# Designing a minibinder against a Burkholderiales DUF7716 domain-containing protein

Target, the DUF7716 domain-containing protein: MNSLTVNSYYKIDDLIEIVKNKEDRDSIYMVYVPDGTDDLSVGMQVYVGDVPDFDEDDNEVFPDFVGNNGLEVGYRRDQFQDVIDLAYRQKPTVSIDEVVECLNHYAEYDDFLDLS

Starting binder: MEVLVKSLDRNGRESPDDYKYILEKKGDKYYLIYPKINKIEFEVLKMTDNILTVKALYSGSKRAQKFLYKEI

Predicted structure:
């Protein structure tokens, strides 16, 4: 079952639940965040949008909505899925707060956070 | 050909689930294609018996990453 609607805002909590339940696997997408976002926080709105296209000079061309609404790339689909899936594999009872911590860790260090 | 991959982080830790891609040669380079929408996602930089070193073709990332892979 695919419950993800591309080109939509999501509260990060709800998006994490969709990904945990593998309800996003029939789409390719990018997670966009407001310009200047340092860290994700619980309850934050993110935009699930189309992946960029390329122009004649191989420059990335983001969807118009992204540029028009002060958004920037947060995560590729595959990175977002990997972090969330590994968080739940390490700790099936992981909280949303802890998943967000895992996402922020990956964005900074390019590695998966160990949950004990 | 079809392959199953698991991403590796910079410390060699595996993602928990396999992803299916099509590994295809185009010209003198190899690519991973997401089969559901037939979109090229990764260029293969290096291939061993069980590791692909790849880079993503979009999102501006220039850092190579490693996938464990096996042919289906």
């Amino acid at each position: 079952m695919n419950s993800l609607t591309v080109n939509s805002y999501y509260k990060i909590d709800d998006l994490i639940e969709i990904v945990k339940n593998k309800e996003d696997r029939d789409s390719i997408y990018m997670v966009y965040v407001p310009d200047g976002t340092d860290d994700l926080s619980v309850g934050m709105q993110v935009y699930v949008g189309d992946v960029p296209d390329f122009d004649e000079d191989d420059n990335e061309v983001f969807p118009d909505f992204v540029g028009n609404n002060g958004l920037e790339v947060g995560y590729r689909r595959d990175q977002f899925q990997d972090v969330i899936d590994l968080a739940y594999r390490q700790k099936p009872t992981v909280s949303i707060d802890e998943v967000v911590e895992c996402l922020n860790h990956y964005a900074e260090y390019d590695d998966f956070l160990d949950l004990s | 050909m079809e392959v199953l991959v698991k991403s590796l982080d910079r410390n060699g830790r595996e993602s928990p689930d396999d992803y299916k891609y099509i590994l295809e040669k185009k010209g003198d380079k190899y690519y991973l294609i997401y089969p559901k929408i037939n979109k090229i996602e990764f260029e293969v930089l290096k291939m061993t018996d069980n590791i692909l070193t790849v880079k993503a073709l979009y999102s501006g990332s220039k850092r190579a990453q490693k996938f464990l892979y096996k042919e289906i």

All structures and outcomes here come from a structural model, so they are plausible predictions that no experiment has checked.

## Trial 1

Q: Binder I51 has no lasting target contact, and R63 only grazes target D110. What does I51E/R63K do?

A: It scores level with the starting design, which remains the reference, our best so far. K63 forms a salt bridge with D110, but lost packing elsewhere may offset it.

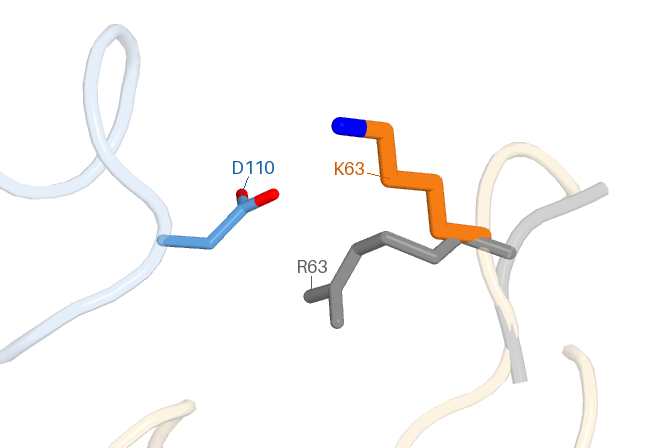
R63K beside target D110, with the old side chain gray, the new one orange and target residues blue. Dashes in these pictures mark polar contacts in a single prediction; only those that persist from model to model count as bonds in the text.

## Trial 2

Q: Binder N11 hydrogen-bonds to target D111, and A56 rests against target R76. How does N11K/A56V fare?

A: The modelled interface is no better or worse, so neither mutation is kept. K11 pairs with D111 and V56 still meets R76, apparently an even exchange.

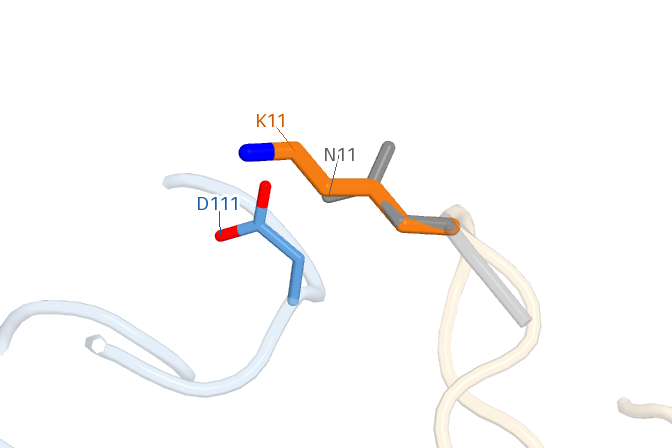
N11K with target D111.

## Trial 3

Q: Binder N11 bonds to target D111, D17 pairs with target K22 but lies near target D85, and K46 makes no stable contact. What follows from N11K/D17S/K46E?

A: The modelled interface improves, and this becomes the reference. K11 and S17 touch the target only lightly, while binder S15, P16 and Y19 gain contacts with target D82 or D78. Removing a negative charge beside D85 may help, though no single mutation can take the credit.

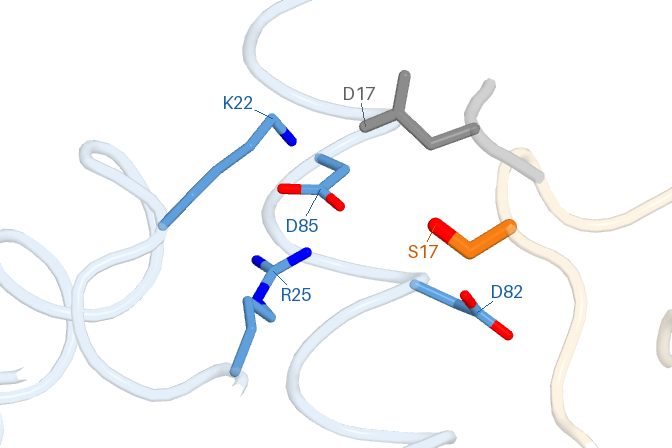
D17S among target K22, R25, D82 and D85.

## Trial 4

Q: Binder S15, in a loop, packs against and hydrogen-bonds to D82 on a target helix. What happens with S15G?

A: It scores far above the reference and replaces it. G15 merely brushes the target, but neighboring P16 regains its packing on target L86. Glycine's small size and backbone freedom may let the loop settle better, outweighing the lost bond.

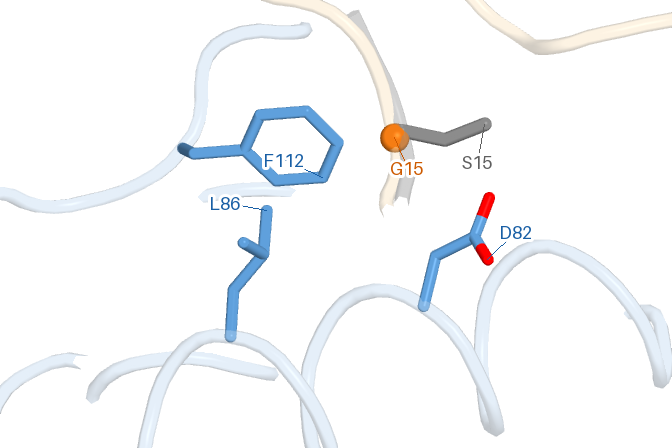
S15G near target D82, L86 and F112.

## Trial 5

Q: Binder R13 lies against target F112 and pairs with D114. Binder Y19 packs on target R77 and D78 and hydrogen-bonds to Q81, D82 and the D78 backbone. What about R13P/Y19A?

A: The modelled interface deteriorates sharply, and the binder cannot be placed reliably. Proline has no charge and alanine little reach, so two anchors probably disappear together.

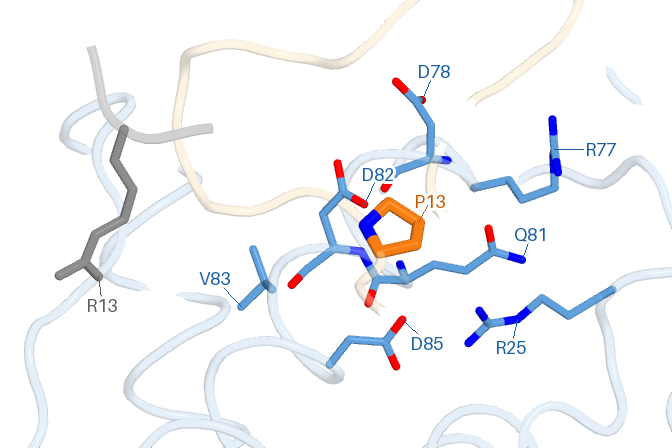
R13P overlaid on the reference pose, with target residues including R77, D78, Q81 and D82.

## Trial 6

Q: On the binder's first strand, K6 has no persistent target contact and S7 hydrogen-bonds to target D82. Where does K6R/S7G land?

A: Above the reference, so both mutations are carried forward. Neither new residue holds the target, but binder R13 gains a hydrogen bond to the backbone of target F112. The benefit may be indirect, through the seating of the adjoining loop.

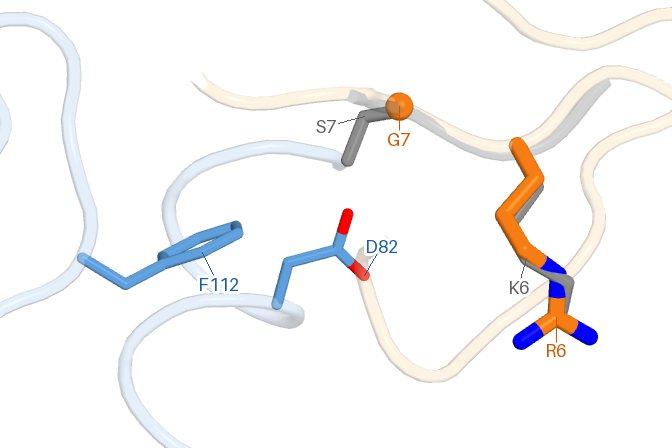
K6R and S7G, with target D82 and F112.

## Trial 7

Q: Binder A56 now only skims target R76. What does A56V do alone?

A: The modelled interface holds steady, and alanine stays. Valine also just skims R76, so its extra bulk seems to find little to grip.

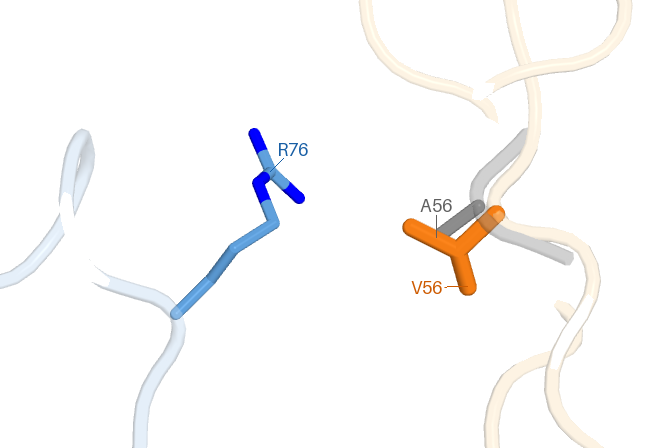
A56V beside target R76.

## Trial 8

Q: Binder R10 hydrogen-bonds to the backbones of target Y109 and D110, while Y19 bonds to target D78, Q81 and D82. How does R10M/Y19F compare?

A: It scores below the reference. M10 keeps the D110 contacts but loses Y109, and F19 packs on D78 and D82 without hydrogen bonds. The missing hydroxyl is a plausible cause on this polar helix, though methionine may contribute.

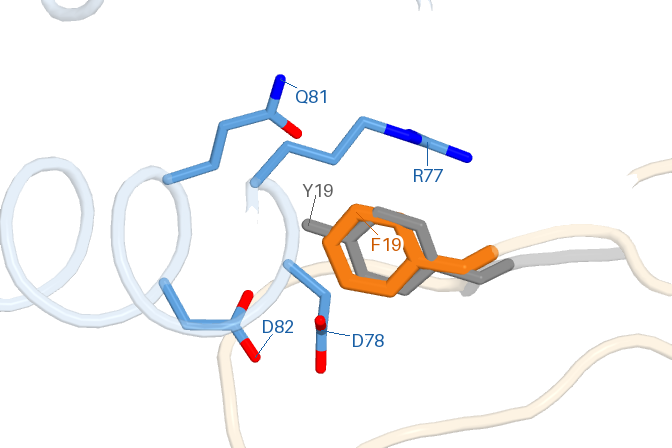
Y19F with target R77, D78, Q81 and D82.

## Trial 9

Q: Binder D9 packs against target D111 and F112 and bonds to the F112 backbone. Y19 holds the target helix around Q81, and Y58 nestles among target M30, P52, V73 and R76. What comes of D9S/Y19T/Y58M?

A: The modelled interface deteriorates severely, leaving no trustworthy pose. Three contact sites change together, so the damage cannot be apportioned.

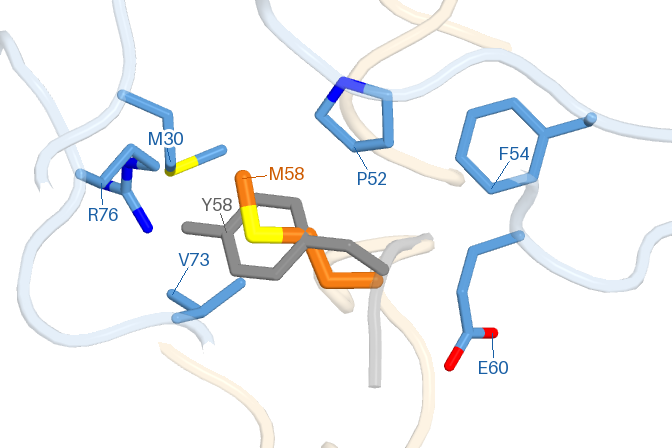
Y58M overlaid on the reference pose, with target residues including M30, P52, V73 and R76.

## Trial 10

Q: Binder D9 sits against target D111 and F112, and F42 leans on target R76. What is the effect of D9E/F42W?

A: The variant scores far below the reference, with its position uncertain. Both mutations preserve chemical character but add size, which suggests that at least one site needs a precise fit.

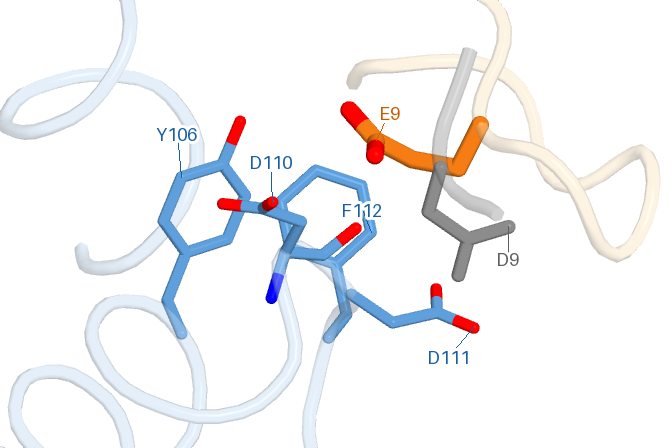
D9E with target Y106, D110, D111 and F112.

## Trial 11

Q: Binder R63 now forms a salt bridge with target D110 and a hydrogen bond to the E108 backbone. What does R63K do by itself?

A: It scores about the same, and arginine stays. Lysine loses the E108 bond but keeps the salt bridge and packing, so positive charge may be what counts.

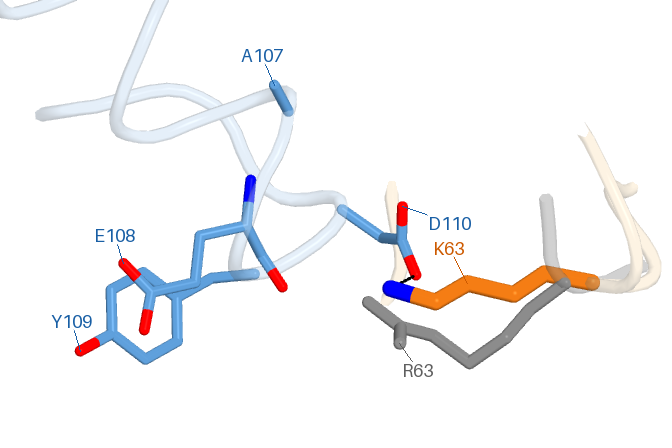
R63K beside target A107, E108, Y109 and D110.

## Trial 12

Q: Binder E14 lightly touches target L86 and F112, and Y58 fills the patch around target M30 and P52. How does E14H/Y58W turn out?

A: The modelled interface deteriorates greatly, and no dependable pose emerges. Tryptophan may be too large for the patch, although histidine could share the blame.

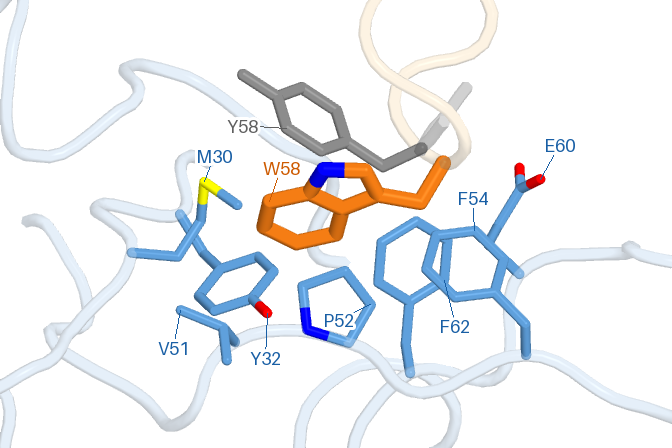
Y58W overlaid on the reference pose, with target residues including M30, V51, P52 and F54.

## Trial 13

Q: Binder N38 lies in a loop without a lasting target contact. What should we expect of N38D?

A: The modelled interface is essentially unchanged, and the reference stands. D38 gains no contact, so the added charge probably goes unnoticed by the target.

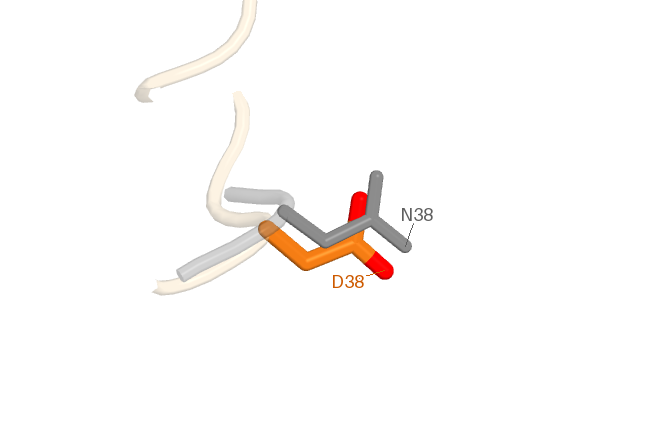
N38D, with no target residue near enough to draw.

## Trial 14

Q: Binder D9 bonds to the backbone of target F112, and S59 bonds to target E60 through backbone and side chain. What does D9G/S59P bring?

A: It falls far below the reference and has no reliable placement. Glycine removes the aspartate side chain, while proline lacks both serine's hydroxyl and its backbone NH, so both loops may lose their hold.

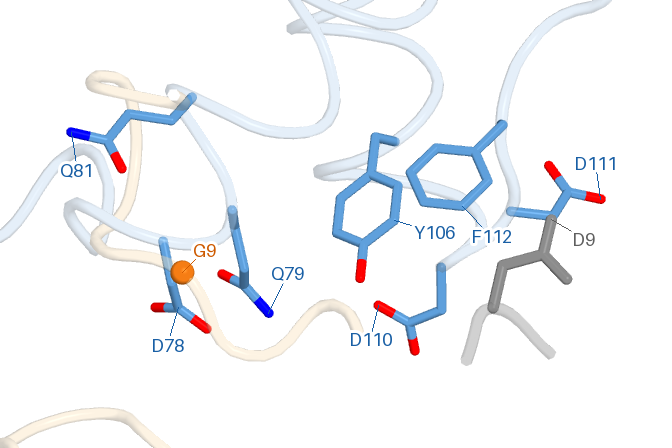
D9G overlaid on the reference pose, with target residues including Y106, D110, D111 and F112.

## Trial 15

Q: Binder D9 contacts target D111 and F112, and L57 packs against target F54. What happens with D9L/L57P?

A: The modelled interface deteriorates steeply, and the binder shifts. L9 and P57 still touch their phenylalanines, but the F112 hydrogen bond goes, as do contacts from binder R10 and K11. Aspartate may organize this loop in a way leucine cannot, though proline's part is unresolved.

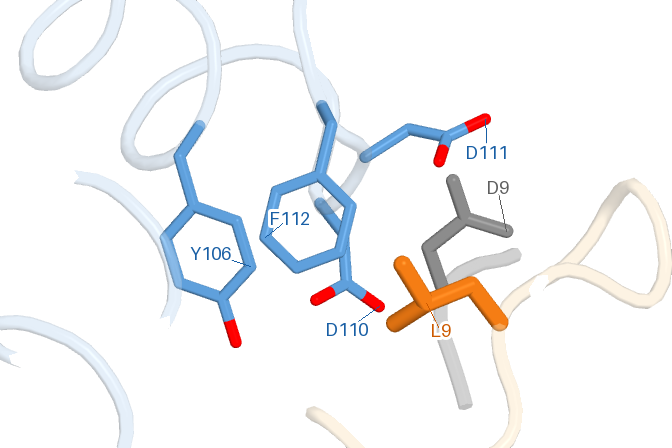
D9L with target Y106, D110, D111 and F112.

## Trial 16

Q: Binder R13 engages target F112 and D114, and Y34 packs on target I28 and V51. How does R13E/Y34F score?

A: Far below the reference. E13 hardly reaches F112 and loses the D114 salt bridge, while F34 contacts target S27, I28 and R77. Reversing a charge beside an acidic loop is the likelier culprit, but it is not tested alone.

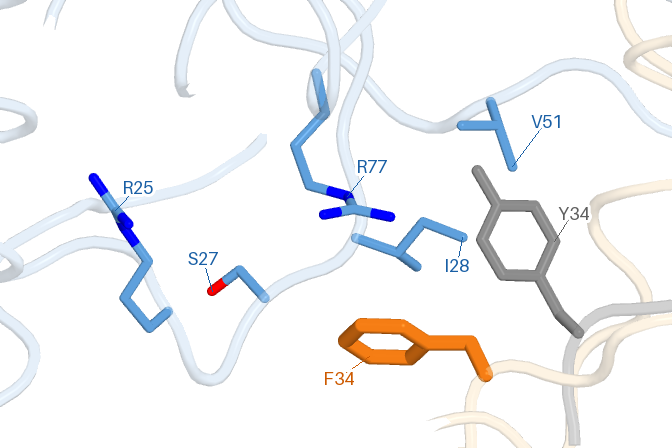
Y34F among target R25, S27, I28, V51 and R77.

## Trial 17

Q: Binder R10 bonds to the backbones of target Y109 and D110 and packs on D110. What does R10S change?

A: Very little: it scores alongside the reference, which is retained. Serine bonds to both backbones too, suggesting that this position needs neither length nor charge.

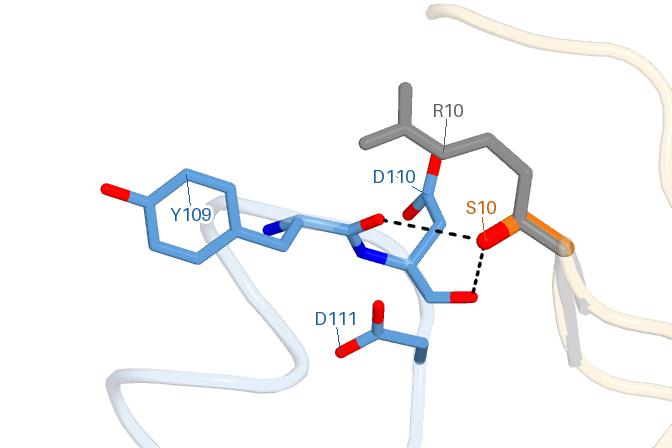
R10S with target Y109, D110 and D111.

## Trial 18

Q: Binder Y19 contacts target R77, D78, Q81 and D82, and R63 pairs with target D110. What results from Y19R/R63Y?

A: The modelled interface deteriorates. R19 gains a salt bridge with D82 but sits near the like-charged R77, and Y63 keeps only packing on D110. Either the repulsion or the lost D110 salt bridge could be responsible.

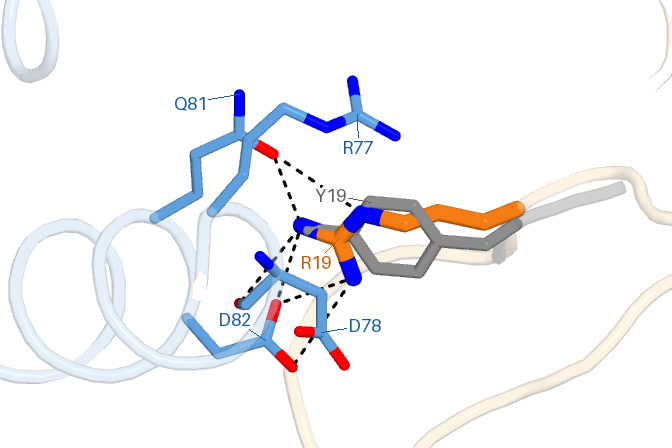
Y19R with target R77, D78, Q81 and D82.

## Trial 19

Q: Binder Q65, on a strand, hydrogen-bonds to target R76 and Q79. How does Q65H do?

A: It scores below the reference and is dropped. H65 makes only glancing contact with target R76, Q79 and Y106. The rigid ring probably cannot place its polar atoms where glutamine's flexible amide does.

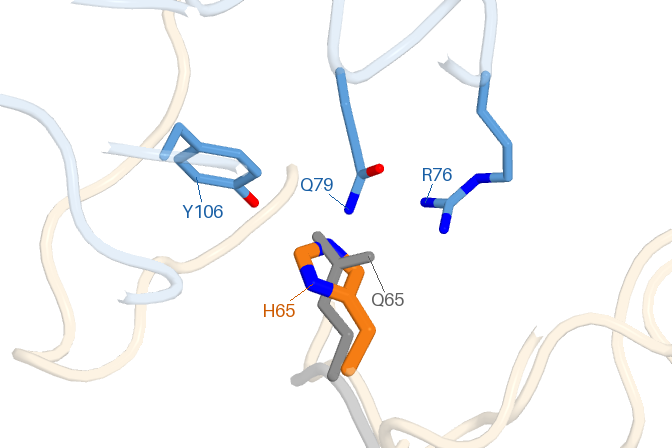
Q65H near target R76, Q79 and Y106.

## What the predictions favor

The best design is that of trial 6. It carries K6R/S7G/N11K/S15G/D17S/K46E and scores far above the start, with a confidently modelled interface.

Final binder: MEVLVRGLDRKGREGPSDYKYILEKKGDKYYLIYPKINKIEFEVLEMTDNILTVKALYSGSKRAQKFLYKEI

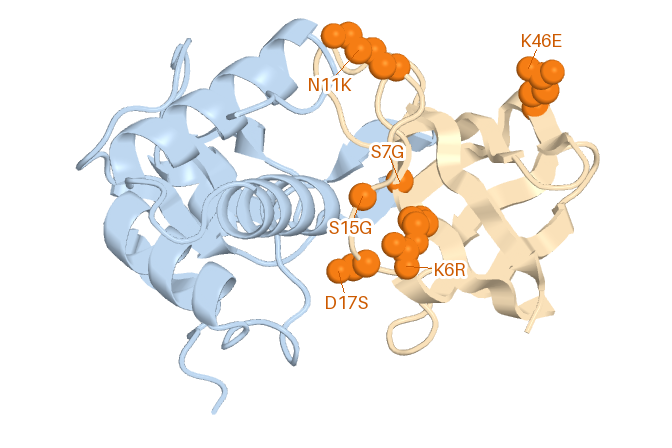
The final complex, with the target pale blue, the binder pale orange and side chains that differ from the start as orange spheres.

Along the target's acidic D110–D114 loop, the predictions favor binder D9 and R13 bonding to the F112 backbone, with positive side chains at binder 11, 13 and 63 facing the aspartates. Arginine or lysine serves at 63, and arginine or serine at 10.

Against the target helix spanning R77 to L86, they favor binder Y19 for packing and hydrogen bonding, Q65 for bridging target R76 and Q79, and G15 beside P16. The best design also has glycine at 7 and no negative charge at 17.

Elsewhere, binder Y58 covers the largely hydrophobic patch of target M30, P52 and V73. Binder Y34 and I37 pack on target I28, L57 on F54 and F42 on R76, while binder K39, E41 and S59 make polar contacts with target D53, R76 and E60.

The predictions argue against histidine at binder 65 and against replacing D9, R13, Y19 or Y58. Those four are only ever changed alongside other residues, so their individual importance remains an inference. Extra hydrogen bonds are no sure guide either: the largest predicted gain comes from S15G, which gives one up.